# A minibinder for the ribosomal protein uS9c

A phenylalanine sits on a loop near the start of the target chain, beside strands that carry a patch of hydrophobic side chains, with lysines and an arginine close by. This is the binding site on small ribosomal subunit protein uS9c from *Phaeodactylum tricornutum*. Its partner is a helical minibinder of 82 residues.

Target sequence: MDSKKELIFKKENIGLGKRKQSIARVFLLPGDGKIIINKTSGNKYLQYNDNYLNTVWSPLEKLNLEKQFDIVALVQGGGLTGQAQAIQLGVARLLCTMDKENRSILKPFGFLTRDSRIKERKKYGLRKARKAPQYSKR

Starting binder sequence: DEEEEREGLILLMYFLAAVKYVENEDEAEAIEDPAERFAFAKELAIEGAEILFEKLPDGFTEEEKERIRGGDLPDAVLEFLQ

The predicted pose of the binder on its target:
């Protein structure tokens, strides 16, 4: 029980995020707001681009944790936009693993549902959703 | 299951090696000889592994710790450092 804070250093606490062709494996370390991507400073890796940097930090910022953790990521595939979004998803998933209340906070911002393929694949056969094109004229 | 734990430990070691490398990036990049740069990167990875040994004391046997301290790092970590 007292070791809930130690989950960050468990081998099972690596977050997986996928976006288009990008795959990210993410780990959060106690720290002071640094980001490391693929053996390079994450600031350099993301070309000091505020949009990409905001993307990867957003889940932590919503929880006011961005100054308490360093992001360490291994990414592959796709372009920088996809990779930043993959990291974002990996970070969000890790935060939910650390504290299940984080899911309720993060879900409304869309950090956990950016994979549109998963969203559609789960619903009913969606035969009713496709009945709309059968209006009387068509 | 035992393979998933091992992969996770290797990934954590990789992550900490990357942190150590970036903290010393200016010094590492100043080394012109590729073999010396790789040896420096290995020393940094070992420093990262010591952090992991401290945070996960049950994750490694004493024999494994001594091999890693001697530079016998997992292949995935060594490949990345090159």

The binder lays its first helix across the strands, while helix 2 and the following loop meet that phenylalanine, target Phe9. Every structure and binding outcome here is computed, and none is measured. Each trial mutates the working design, the best binder so far, and is compared with it.

## Trial 1: F15M

In terms of predicted binding, F15M makes the binder inferior to the starting design. Binder Phe15, in helix 1, rests against target Ile14, Arg25, Phe27, Val72, Ala73 and Leu74. With methionine there, the binder cannot be reliably placed on the target. A flexible chain, although hydrophobic, probably fills this patch less well than a flat ring. Phe15 stays.

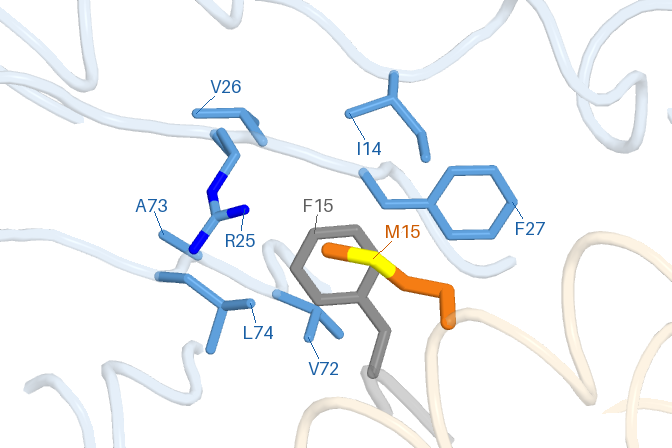
F15M, with the old side chain in gray, the new one in orange, and target residues including Ile14, Phe27 and Leu74 in blue. Throughout, dashed lines are the polar contacts of just the one model drawn; the text goes by what most predictions agree on, which may be fewer bonds.

## Trial 2: V19N

The binder receives V19N, and the predicted outcome is a decline in binding. Binder Val19, one helical turn beyond Phe15, touches target Ile36, whereas the asparagine variant has no dependable bound arrangement. A polar amide would likely give up water here without finding a hydrogen-bond partner. Valine is retained.

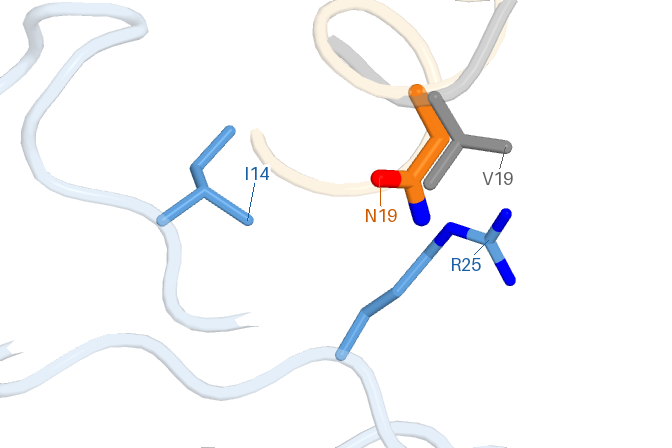
V19N, with the old binder laid onto the new pose and target Ile14 and Arg25 drawn.

## Trial 3: Y14W

Y14W, in the binder's first helix, has a neutral influence on predicted binding. Tryptophan keeps the tyrosine's contact with target Leu74 and also reaches target Asn38, but binder Leu11 loses touch with target Arg25. The gain and loss may offset each other, and the mutation is not adopted.

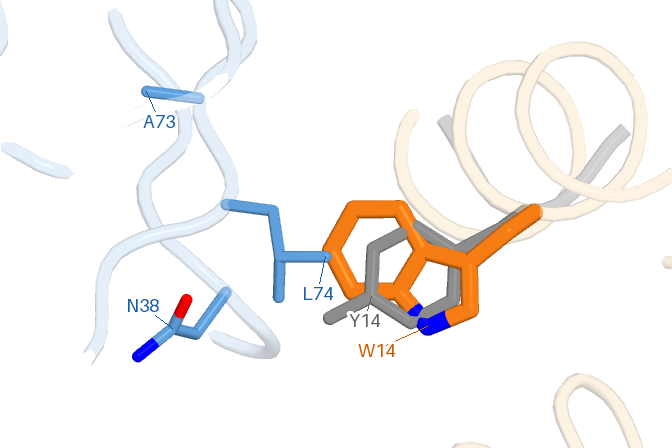
Y14W beside target Asn38, Ala73 and Leu74.

## Trial 4: V19F

If V19F is engineered into the binder, the target is expected to find it an essentially unchanged partner. The ring touches target Ile36, as valine does, and adds target Leu29. Elsewhere, binder Glu5 gains a salt bridge to target Lys11. Read alongside V19N, this suggests that hydrophobic character matters more than size at position 19. Val19 remains.

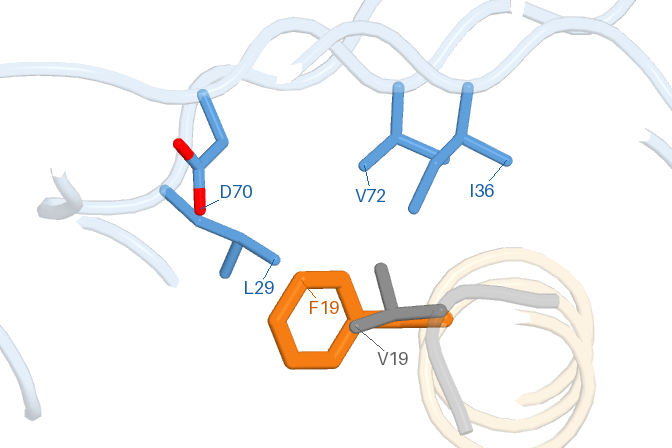
V19F among target Leu29, Ile36, Asp70 and Val72.

## Trial 5: L12F

According to the prediction, the L12F variant binds better than the working design. Binder Leu12, in helix 1, meets target Lys10, Ile14 and Phe27. Phenylalanine keeps these partners and adds target Phe9, which binder Leu52 now touches too, although binder Phe15 loses target Ala73. The larger ring plausibly fits well between the aromatic residues of the target's loop and strand. L12F is carried forward.

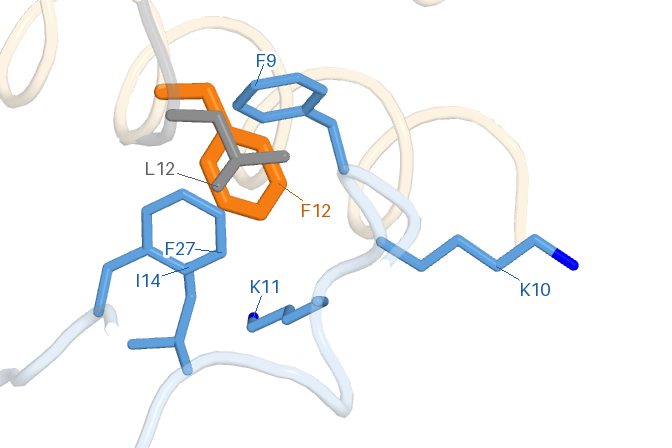
L12F with target Phe9, Lys10, Ile14 and Phe27.

## Trial 6: F12L, E25S and L56D

Together, F12L, E25S and L56D make the binder far inferior to the working design in predicted binding. Binder Leu12 retains the ring's partners, but Ser25 in helix 1 gives up the glutamate's salt bridge to target Lys44. In the binder's loop, Asp56 only grazes target Phe9, against which leucine had packed. Reversing L12F and placing a charge near an aromatic ring may both cost something, but their shares cannot be separated. None of the mutations is kept.

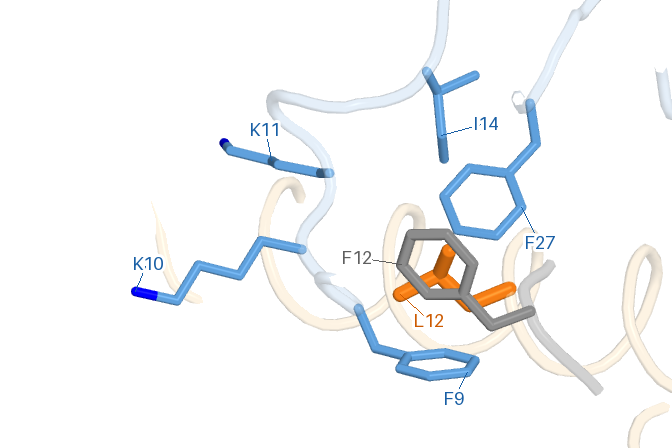
F12L with target Phe9, Lys10, Ile14 and Phe27.

## Trial 7: F15N

The mutation F15N is made, and the computed outcome is a steep decline in binding. In the working design, binder Phe15 spans target Ile14, Arg25, Val26, Phe27, Val72 and Leu74. With asparagine, no trustworthy complex emerges. A short, polar side chain presumably cannot cover this largely nonpolar surface, and Phe15 is retained.

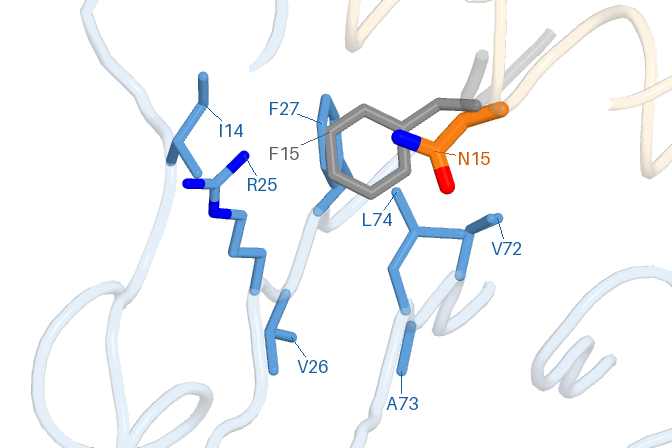
F15N facing target Ile14, Arg25, Phe27, Val72 and Leu74.

## Trial 8: L56N

L56N, in the loop after binder helix 2, strongly disfavors binding in the model. Leucine leans on target Phe9, while asparagine hardly reaches it. Binder Phe80 also loses its backbone hydrogen bond to target Lys39, although binder Val19 gains target Leu29. A polar group may be poorly accommodated beside the target's ring, or it may alter the binder's loop. The mutation is discarded.

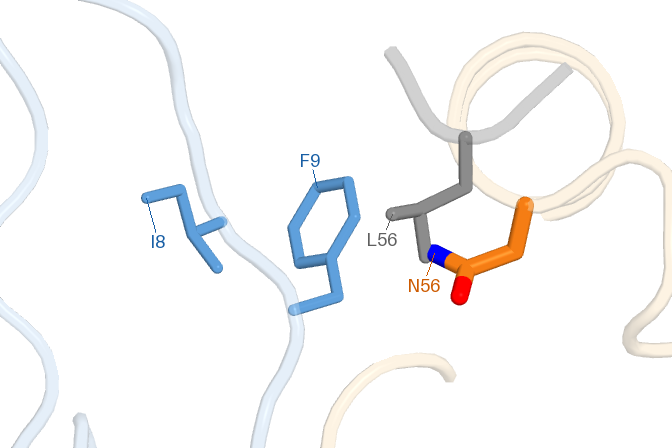
L56N near target Ile8 and Phe9.

## Trial 9: F12L, F15L and L56Y

With F12L, F15L and L56Y built in, the binder is expected to be a much looser partner. The helix 1 rings that share target Ile14 and Phe27 both become leucines, and the loop leucine beside target Phe9 becomes a bulky tyrosine. The binder's placement is now too uncertain to assign contacts. Losing both rings is a plausible cause, though no mutation is isolated. The working design stands.

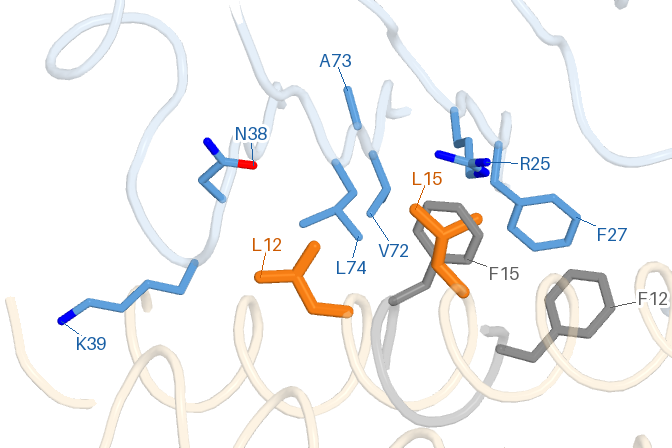
F15L and F12L, with target residues including Arg25, Phe27, Val72 and Leu74.

## Trial 10: V22N

The prediction indicates that the V22N variant probably binds worse than the working design. Binder Val22, in helix 1, touches target Ile36 and Thr40, and asparagine keeps only the first of these. The salt bridge from binder Glu25 to target Lys44 also disappears, while new contacts form near the target's amino terminus. A nonpolar side chain may be the better neighbor for target Ile36, and valine stays.

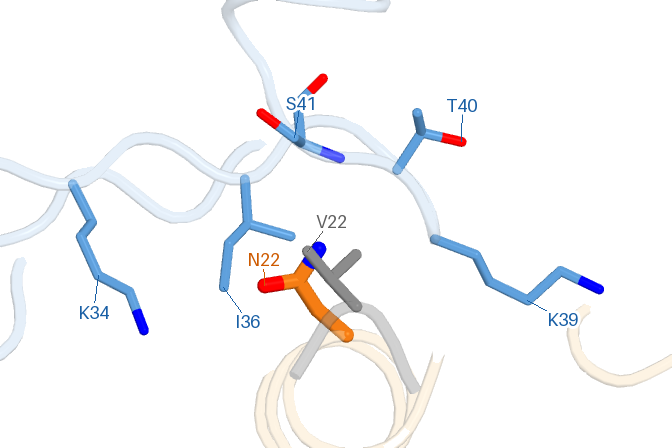
V22N beside target Lys34, Ile36, Thr40 and Ser41.

## Trial 11: L81W

In modelled binding, L81W leaves the binder on par with the working design. Binder Leu81, in helix 4, makes a backbone hydrogen bond to target Lys39, whereas tryptophan lies against that lysine. Binder Tyr14 gains a hydrogen bond to the backbone of target Asn38, but binder Phe15 trades target Val26 and Leu74 for Ala73. Contacts seem to be redistributed without net benefit, and Leu81 remains.

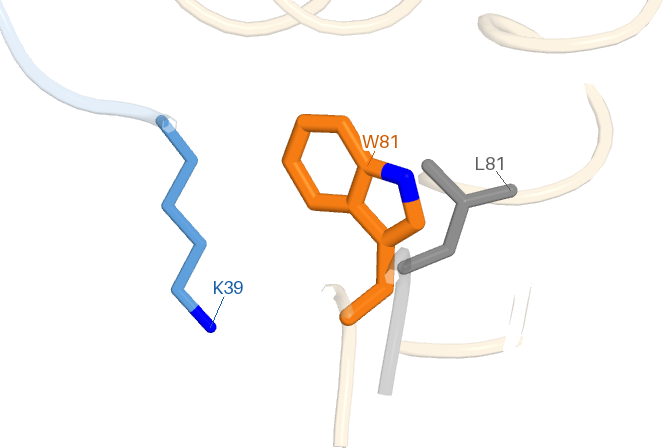
L81W next to target Lys39.

## Trial 12: F15Q, K55F and F80Y

The binder takes on F15Q, K55F and F80Y, and predicted binding falls sharply. Beforehand, binder Phe15 covers the strand patch, Lys55 in helix 2 touches target Phe9, and Phe80 in helix 4 meets target Asn38 and Lys39. Afterward, the model finds no convincing way to seat the binder. The earlier substitutions of Phe15 make glutamine a suspect, but the other mutations may contribute. All are dropped.

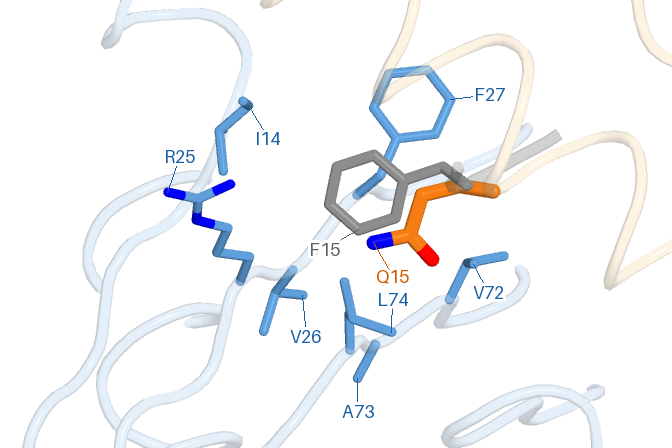
F15Q facing target Ile14, Phe27, Val72 and Leu74.

## Trial 13: G8A, K55N and L56A

The combination of G8A, K55N and L56A is predicted to favor binding. Binder Gly8 has no lasting contact, while Ala8 touches target Lys11 and may also steady helix 1, since alanine suits helices better than glycine. Binder Asn55 keeps the lysine's contact with target Phe9, but Ala56 only brushes that ring.

Close packing from position 56 is therefore dispensable in this setting, which suggests that L56N suffers from something besides the lost contact, perhaps its polarity. No single mutation can take the credit, and all three enter the working design.

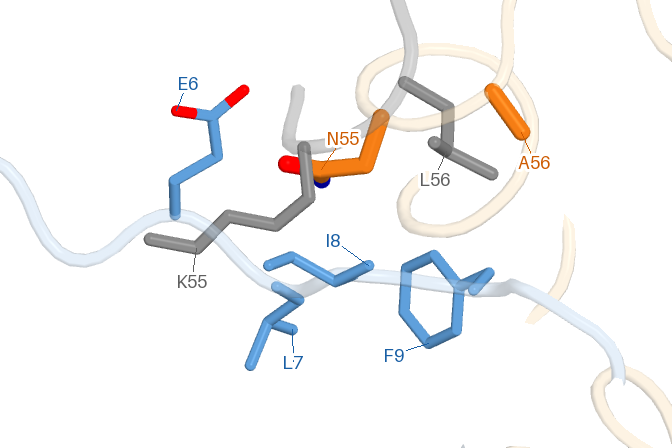
K55N and L56A beside target Glu6, Leu7, Ile8 and Phe9.

## Trial 14: F15Y, A18L and V22F

If F15Y, A18L and V22F are introduced, the target is predicted to find the binder a far looser partner. Binder Tyr15 hydrogen-bonds to the backbone of target Arg25 but lacks the phenylalanine's packing against target Ile14, Arg25 and Ala73. Binder Leu18 reaches target Ile36 and Lys39, where alanine made little contact, and binder Phe22 exchanges target Thr40 for Lys34. Meanwhile, binder Val19 loses target Ile36. The combined bulk may keep helix 1 from settling closely, and the set is rejected.

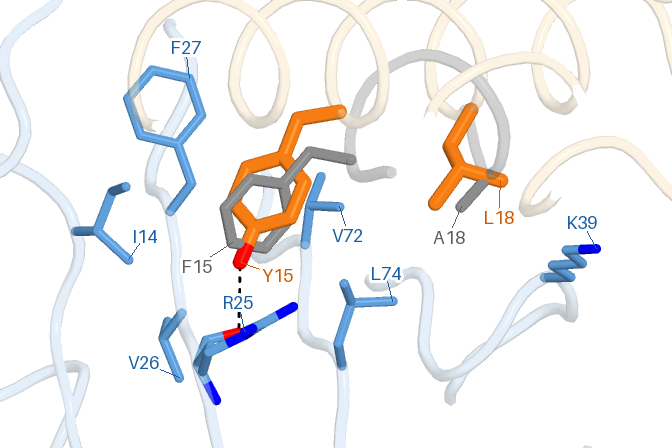
F15Y and A18L with target Arg25, Phe27, Lys39 and Leu74.

## Trial 15: Y14K

According to the prediction, the Y14K variant binds far better than the working design. Lysine touches target Leu74 just as tyrosine does, presumably through the hydrocarbon part of its side chain. The only other difference is that binder Glu4 stops packing against target Lys11. These contacts do not explain so large a gain. Y14K is carried forward.

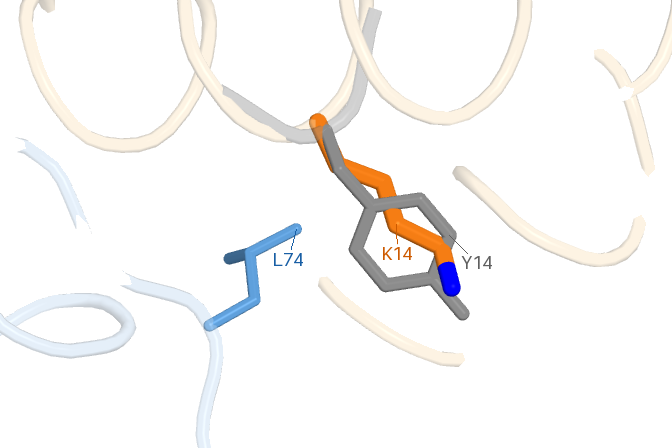
Y14K against target Leu74.

## Trial 16: F80V

In computed binding, F80V makes the binder far inferior to the working design. Binder Phe80 extends from helix 4 to target Asn38, Lys39 and Leu74, while valine merely skims the last two. A salt bridge between binder Glu29 and target Lys44 is lost as well, and new contacts with target Ser41 and Phe9 do not compensate. Valine is probably too short to span the gap that the ring fills. Phe80 stays.

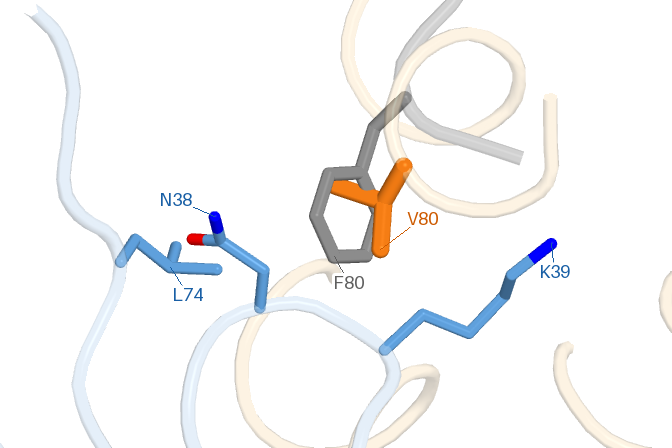
F80V near target Asn38, Lys39 and Leu74.

## Trial 17: E4W

The mutation E4W is made near the start of helix 1, and predicted binding shows no real change. Binder Glu4 forms a salt bridge with target Lys11, which tryptophan replaces with packing. Binder Leu16, Val19 and Glu23 also pick up contacts with target Met1. Either way of meeting the lysine appears acceptable, and Glu4 is retained.

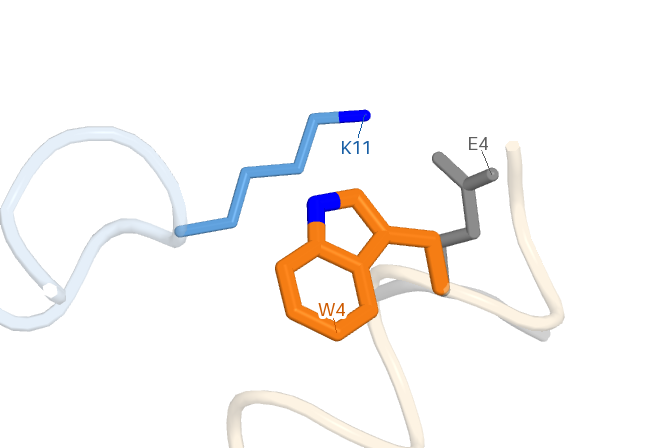
E4W beside target Lys11.

## Trial 18: N55K

N55K, which restores the original residue in helix 2, has a neutral influence on modelled binding. Both side chains touch target Phe9, and binder Ile51 now does so too. The salt bridges from binder Glu4 to target Lys11 and from binder Glu29 to target Lys44 disappear, suggesting that neither is essential. The result also hints that K55N contributes little to the gain in trial 13. Asn55 remains.

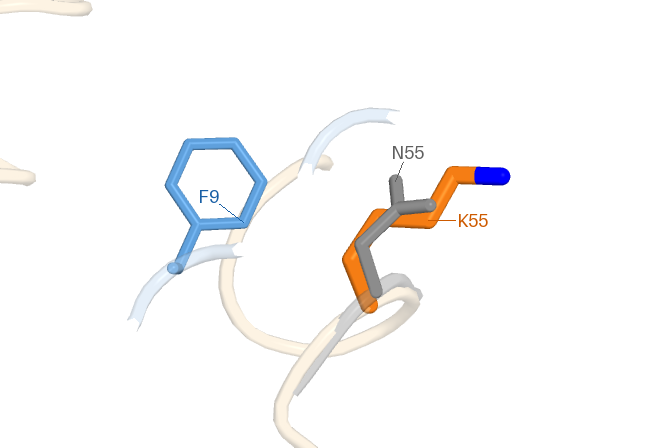
N55K next to target Phe9.

## The final design

The best design is the one formed in trial 15. It carries G8A, L12F, Y14K, K55N and L56A, is predicted to bind far better than the starting binder, and has a confidently modelled interface.

Final binder sequence: DEEEEREALILFMKFLAAVKYVENEDEAEAIEDPAERFAFAKELAIEGAEILFENAPDGFTEEEKERIRGGDLPDAVLEFLQ

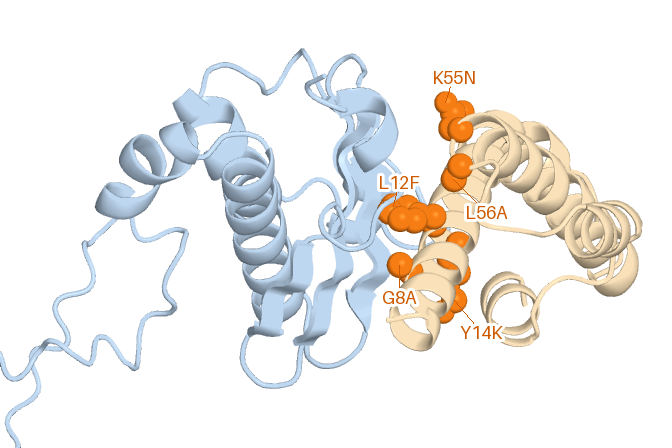
The whole final complex, with the target in pale blue, the binder in pale orange, and side chains that differ from the start as orange spheres.

## What this target wants from a binder

The predictions favor an interface built around the binder's phenylalanines. Phe15 covers the strand patch around target Phe27, Val72 and Leu74, Phe12 links that patch to target Phe9, and Phe80 reaches target Asn38, Lys39 and Leu74. Every variant that replaces binder Phe15 fares worse, and even hydrophobic alternatives fall short: methionine at 15, leucine at 12 and valine at 80.

Facing target Ile36, the predictions favor nonpolar side chains at binder position 19 and probably 22, with valine sufficient at both. At binder position 14 they prefer lysine to tyrosine, for reasons the contacts leave open. Alanines at binder positions 8 and 56 are supported as part of a combined change, while position 55 accepts lysine or asparagine.

The predictions argue against asparagine at binder positions 15, 19 and 56, possibly against aspartate at 56, and against enlarging positions 15, 18 and 22 together. Tryptophan at binder position 4, 14 or 81 creates new contacts without improving predicted binding, so added bulk is favored only where the target's surface appears to have a place for it.